# Fitting a minibinder to a Vibrio H-type lectin domain

A histidine stands on one of the strands that form this binding site, with a phenylalanine, charged side chains and serine-rich loops nearby. The target is an H-type lectin domain-containing protein from Vibrio, and the binder is a helical minibinder of 90 residues. Nothing here is measured: structures and outcomes alike are computed predictions.

Target sequence: MTQLIGKVSSSGTVEIGSGFQSEKHSNGLYKVFFDSGKFTSTPVVIATPDTSDFSSETYTVSVSLKNVSTSGFTLSIENLSGDTKEAAFNFVAYS

Starting binder: QNFAKDLKEGQRLLDLLQAILEKHGMSGSVYSAKSLKNLARKYPKYAEDFSAIAVDMRAFNRAVANRDPMASQFLLDMLASIRKLIAKLQ

Modelled complex:
């Protein structure tokens, strides 16, 4: 069983965790790169946004995962209107 | 067969982007993720555009190195980000 836990900032930097790297692709789109060989099979990824820095408590965003593989995953963050939104996120990857 | 076609298209699009940058008086290489990140720092107006291509190129190159079957999808993502910048500059 292999597990990674991490937090990524709204700018795409790693705030918590190791065994992966992260980058902001574009507004509200992020890529997480697992260290080579960390997963030998596609992990399950669970991610949640962290909107602690939002200026309004009523702002709602959701996270969508794409292209989950042994190499990493892509994550998009959108508001209720479907516009991409920058936010931090937490994730767990488990295999 | 689509992977080989898409690789060839990627080479063509990068060559085209390189020529367009030179026409706009921008110096730097589009042929690596590192050089694209350098372009992002050097030309703030297009920083997000260069960064997106660099990140997609990194994802693709890593998938190939890892023998990840998602490499073909990551290649398509890279082609899309290159096309987006080309369209913006033309």
């Amino acid at each position: 069983m292999t597990q990674l836990i991490g937090k990524v900032s709204s700018s795409g930097t790693v705030e918590i965790g190791s065994g992966f790297q992260s980058e902001k692709h574009s507004n509200g789109l992020y890529k997480v790169f697992f260290d080579s060989g960390k997963f030998t099979s596609t992990p399950v990824v669970i991610a949640t946004p962290d909107t602690s820095d939002f200026s309004s408590e009523t702002y709602t965003v959701s996270v969508s995962l794409k292209n989950v593989s042994t190499s990493g995953f892509t994550l998009s963050i959108e508001n209720l209107s479907g516009d991409t939104k920058e936010a931090a996120f937490n994730f767990v990857a488990y295999s | 067969q689509n992977f080989a076609k898409d690789l060839k298209e990627g080479q063509r699009l990068l060559d085209l982007l390189q020529a367009i940058l030179e026409k706009h008086g921008m110096s730097g290489s589009v042929y690596s993720a590192k050089s694209l990140k350098n372009l992002a720092r050097k030309y703030p107006k297009y920083a997000e555009d260069f960064s997106a291509i660099a990140v997609d190129m990194r994802a693709f190159n890593r998938a190939v190195a890892n023998r990840d079957p998602m490499a073909s999808q990551f290649l398509l993502d890279m082609l899309a980000s290159i096309r987006k910048l080309i369209a913006k500059l033309q």

Each design makes one or more swaps in the incumbent, the best binder so far. Swaps carry forward only when their design becomes the incumbent.

## 1. L16E

Problem: Does the L16E design retain less predicted affinity than the incumbent?

Solution: No, about the same, so the incumbent stays. On helix 1, neither leucine nor glutamate makes steady contact with the target. Binder D77 loses its salt bridge to target K31 at no evident cost.

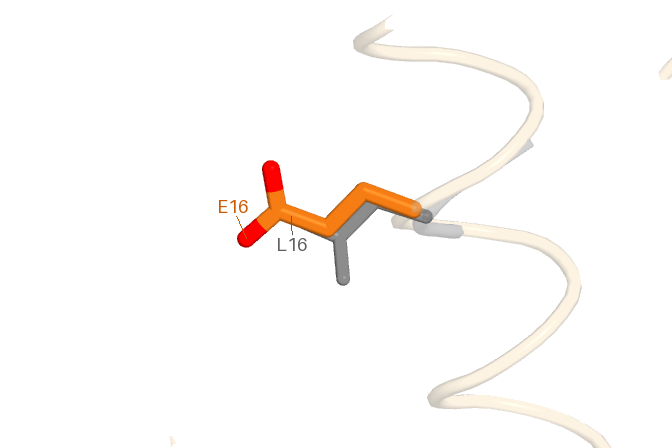
L16E, with the old side chain gray and the new one orange; target residues, blue in other close-ups, are too distant to appear. These views use one predicted model apiece and draw its polar contacts as dashes; the description keeps to bonds found in a majority of the models.

## 2. Q73R

Problem: What is the expected affinity change for Q73R?

Solution: A large decrease. The helix 4 glutamine only grazes target N67, yet with arginine the binder cannot be placed reliably. The extra length or positive charge may fit poorly here.

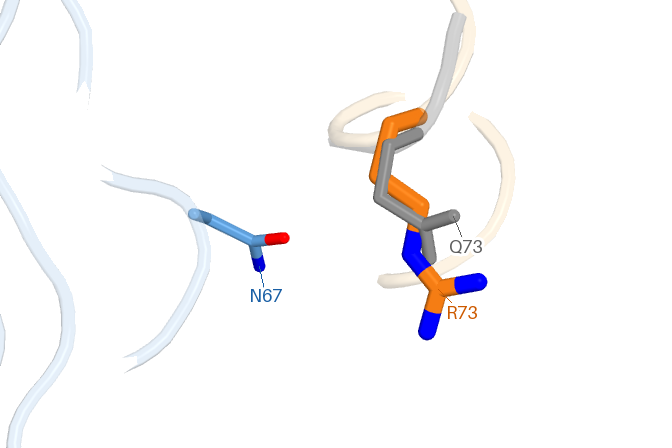
Q73R beside target N67.

## 3. L14F and A52E

Problem: Would ordering L14F with A52E give me a better binder?

Solution: No, a far worse one is predicted, with no dependable binding arrangement. Binder L14 on helix 1 has no lasting target contact, while A52 on helix 3 rests against target H25. Glutamate may crowd that histidine, but the swaps' effects cannot be separated.

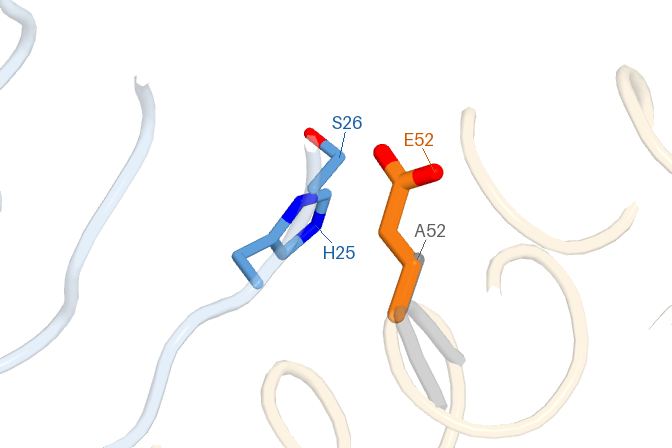
A52E, overlaid on the earlier design's pose, with target H25 and S26.

## 4. E48L

Problem: Is predicted binding gained or reduced with E48L?

Solution: Reduced. The helix 3 glutamate lies against target S26 and hydrogen-bonds to the backbone of target N27. A leucine side chain cannot make that bond, which may be why the complex becomes uncertain.

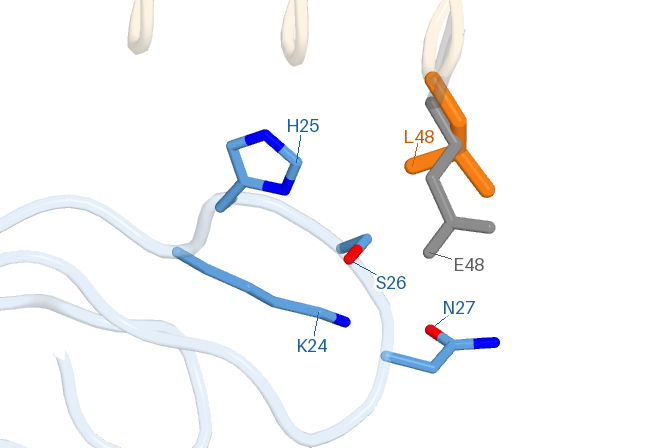
E48L with target K24, H25, S26 and N27.

## 5. R58Y

Problem: True or false: R58Y would cost the binder some binding.

Solution: False; predicted binding is about level, and the incumbent stays. On helix 3, tyrosine keeps arginine's hydrogen bond to target Q21 and contact with target F33, but gives up the salt bridge to target E23. Target S71 loses a hydrogen bond with binder N66 and gains one, through its backbone, with binder R62. These changes may balance out.

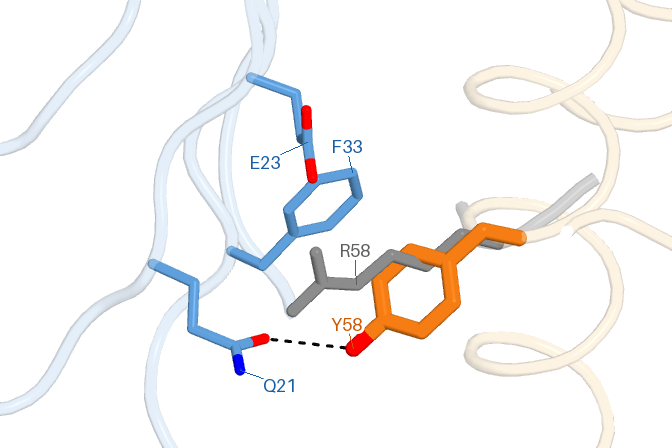
R58Y with target Q21, E23 and F33.

## 6. V55L

Problem: Does the V55L design retain less predicted affinity than the incumbent?

Solution: Yes, it retains less. The helix 3 valine nestles among target E23, H25 and K31. Leucine leaves the binder's placement in doubt, perhaps because it reaches too far for this space.

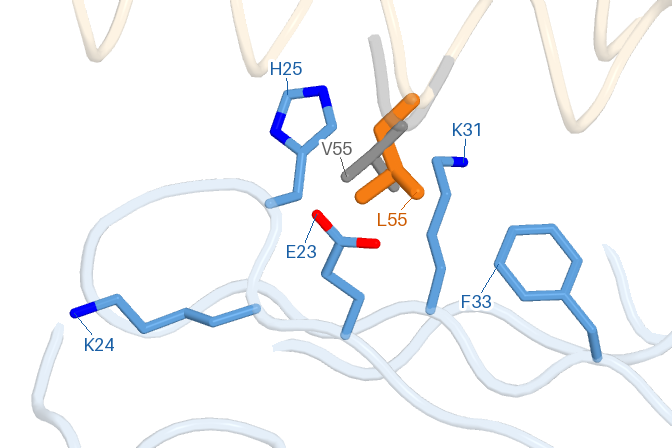
V55L among target E23, H25, K31 and F33.

## 7. A52D

Problem: What is the expected affinity change for A52D?

Solution: A decrease. Alanine's methyl group sits against target H25, and no convincing complex emerges with aspartate. There is probably little room for a larger, charged group that prefers water.

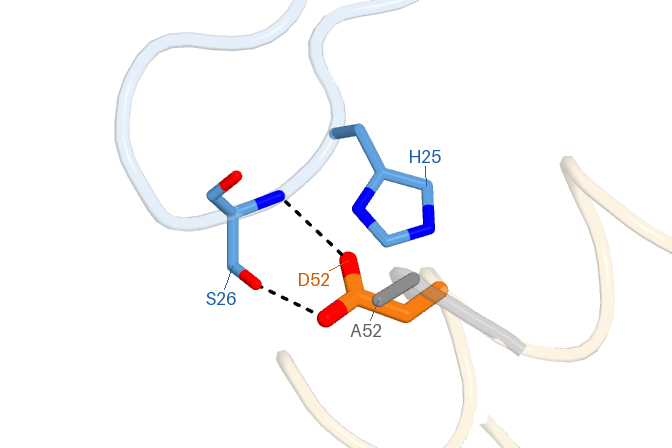
A52D beside target H25 and S26.

## 8. E48K and R58K

Problem: Would ordering E48K with R58K give me a better binder?

Solution: No, it is predicted to be far worse, with no settled position on the target. E48K reverses the charge that meets the backbone of target N27. R58K keeps its charge but removes arginine's broad, flat tip near target Q21, E23 and F33. Either swap, or both, could be responsible.

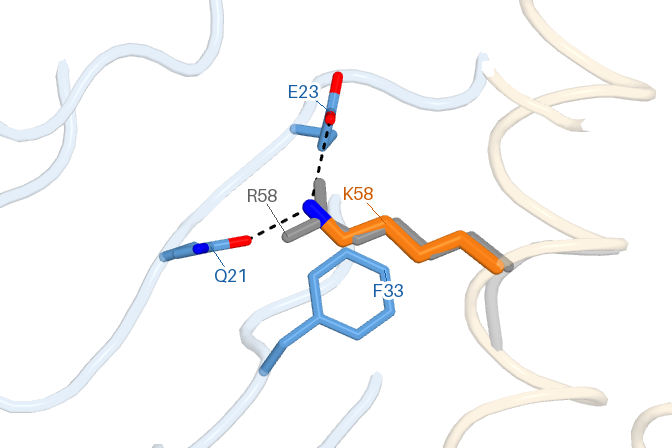
R58K with target Q21, E23 and F33.

## 9. R62Y

Problem: Is predicted binding gained or reduced with R62Y?

Solution: Gained, and this design becomes the incumbent. Like arginine, the helix 3 tyrosine leans on target F33 and hydrogen-bonds to the backbone of target F34. It also contacts target S71 and bonds to the backbone of target S36, so a ring tipped with a hydroxyl seems to suit this junction of strand and loop.

Elsewhere, binder A52 gains a backbone-to-backbone hydrogen bond with target H25, and binder D68 settles against target S71. Binder D77 loses its salt bridge to target K31.

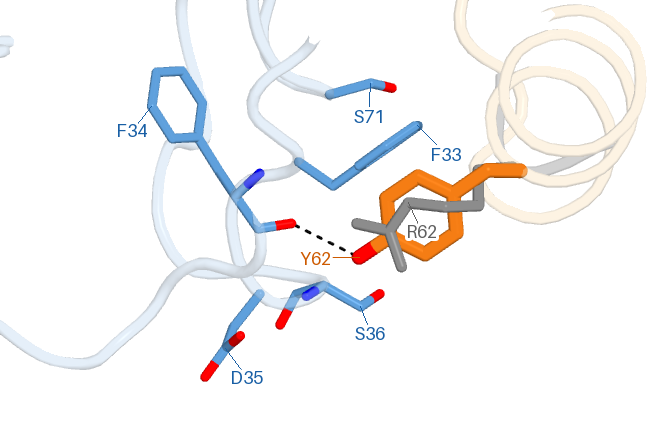
R62Y with target F33, F34, S36 and S71.

## 10. K34E and S51T

Problem: True or false: K34E with S51T would cost the binder some binding.

Solution: False; predicted binding improves, and both swaps join the incumbent. Binder position 34 on helix 2 has no steady target contact before or after, and position 51 on helix 3 still only brushes target K24 and H25. The contacts do not explain the gain, and neither swap can be credited alone.

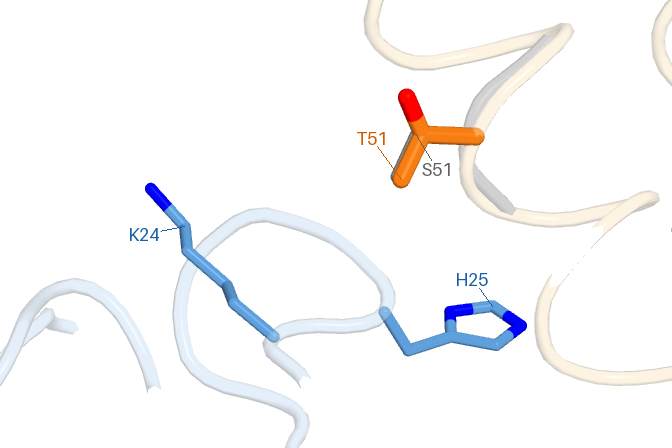
S51T beside target K24 and H25.

## 11. V55I and F74Y

Problem: Does the design with V55I and F74Y retain less predicted affinity than the incumbent?

Solution: Yes, it retains less. Isoleucine touches target E23, H25 and K31, as valine does. On helix 4, tyrosine keeps phenylalanine's contact with target N67 and adds hydrogen bonds to that residue's backbone and to target S69. Added bonds evidently do not guarantee improvement. Crowding at binder position 55 would agree with V55L, but either swap could be the cause.

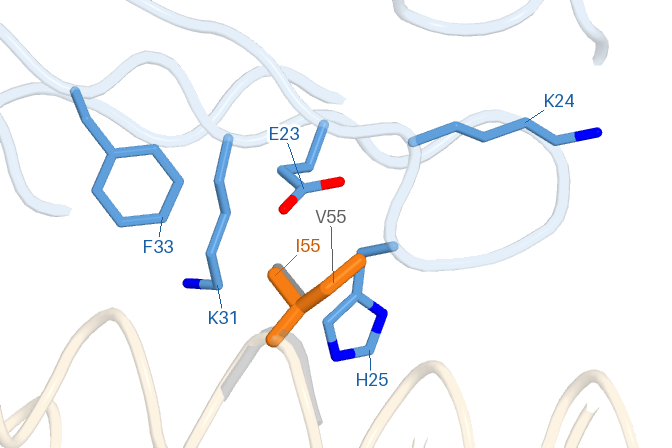
V55I among target E23, H25, K31 and F33.

## 12. A52D

Problem: What is the expected affinity change for A52D in the present incumbent?

Solution: A large decrease. The alanine now holds target H25 through backbone hydrogen bonding as well as packing, and aspartate again yields no trustworthy complex. Such a close approach may leave even less room than before.

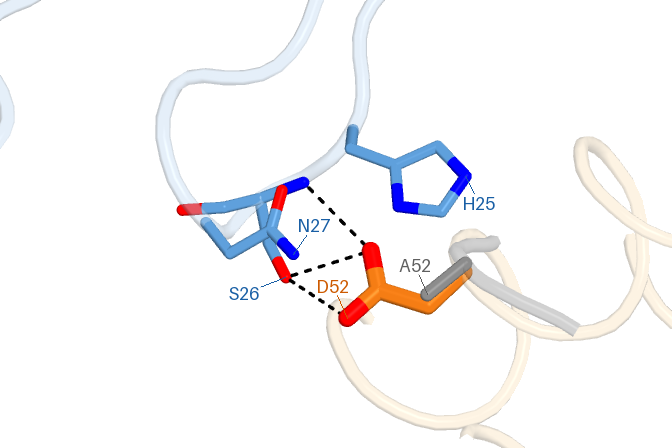
A52D with target H25, S26 and N27.

## 13. A52T

Problem: Would ordering A52T give me a better binder?

Solution: No, a far worse one is expected. Threonine still touches target H25 and bonds to its backbone, but binder D56 loses its salt bridge to target K31. Since threonine is uncharged, size looks like the difficulty shared by the replacements for this alanine.

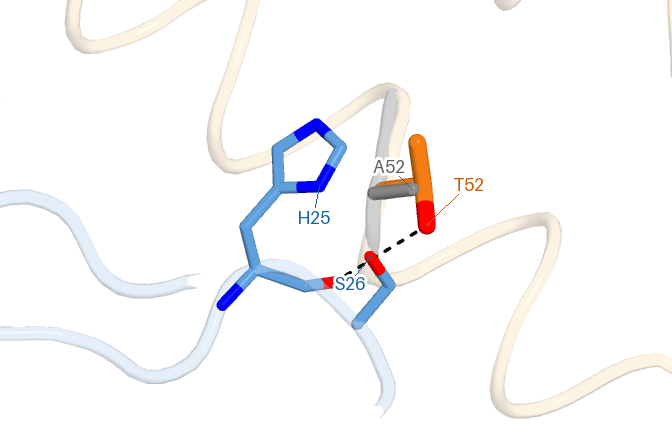
A52T beside target H25 and S26.

## 14. D56Q

Problem: Is predicted binding gained or reduced with D56Q?

Solution: Greatly reduced. The helix 3 aspartate hydrogen-bonds to target H25 and forms a salt bridge with target K31. Glutamine is longer and neutral, and probably cannot serve both partners; the binder no longer docks convincingly.

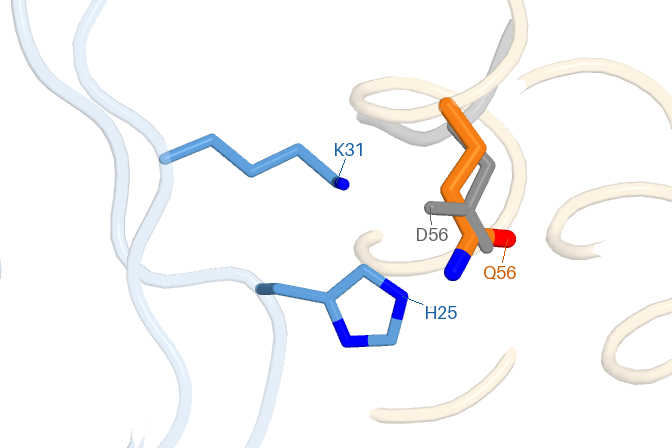
D56Q, overlaid on the earlier design's pose, with target H25 and K31.

## 15. F74Q

Problem: True or false: F74Q would cost the binder some binding.

Solution: False; it gains predicted binding and becomes the incumbent. Phenylalanine's contact with target N67 gives way to a hydrogen bond between glutamine and target K31. Binder D77 also regains its salt bridge to target K31 and adds one to target K66. A flexible amide may suit this polar patch better than a ring.

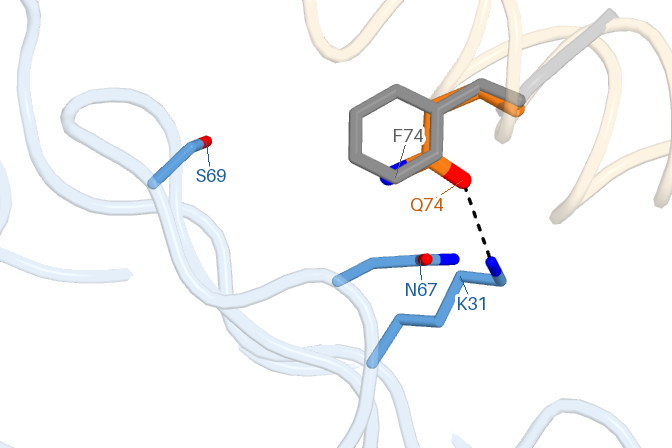
F74Q with target K31, N67 and S69.

## 16. Y62R

Problem: Does the Y62R design retain less predicted affinity than the incumbent?

Solution: Yes, so tyrosine stays. Arginine preserves the contacts with target F33 and F34 but lacks those with target S36 and S71. This reversal supports the idea that reaching those loops gives tyrosine its advantage.

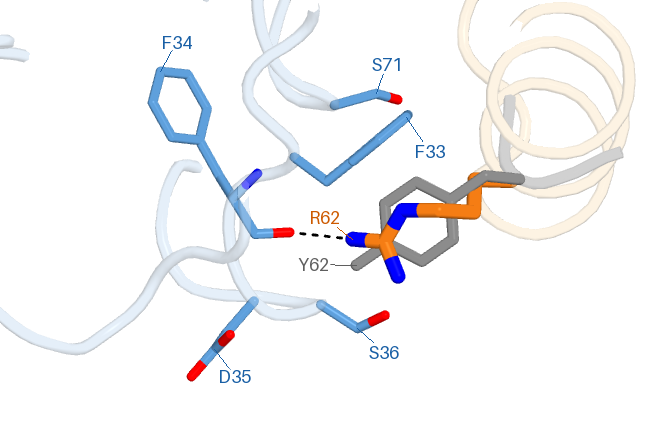
Y62R with target F33, F34, S36 and S71.

## What the target wants

The best design is design 15, which carries K34E, S51T, R62Y and F74Q and is predicted to bind far better than the starting binder.

Final binder: QNFAKDLKEGQRLLDLLQAILEKHGMSGSVYSAESLKNLARKYPKYAEDFTAIAVDMRAFNYAVANRDPMASQQLLDMLASIRKLIAKLQ

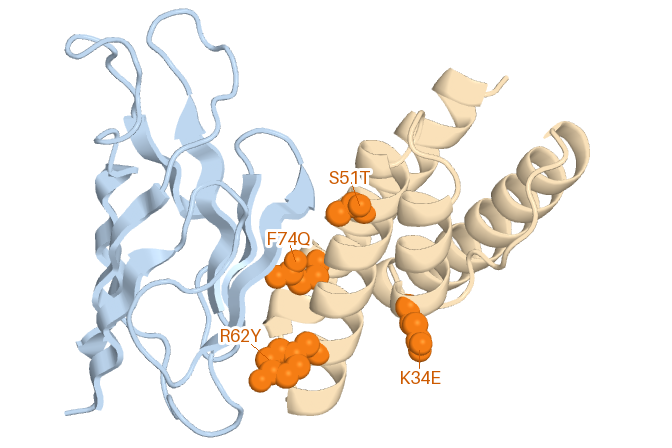
The final complex, with the target pale blue, the binder pale orange and side chains that differ from the start as orange spheres.

The predictions favor an interface carried by binder helix 3. Small A52 and compact V55 fit against target H25, while acidic D56 links that histidine to target K31. Binder E48 supplies a polar partner for the backbone of target N27. Binder R58, A59 and Y62 cover target F33, with tyrosine preferred over arginine at 62 and about equal to it at 58.

Further along, binder N66 and D68 bond to the target's loop serines, and polar Q74 and acidic D77 on helix 4 meet target K31. On helix 2, binder K37 pairs with target E23. K34E and S51T are favored together, for reasons that remain unclear.

The predictions argue against enlarging binder positions 52 or 55, and against leucine at 48, glutamine at 56 or arginine at 73. They favor small side chains where the helix runs close to the histidine, surrounded by polar groups that reach the target's lysines and exposed backbone.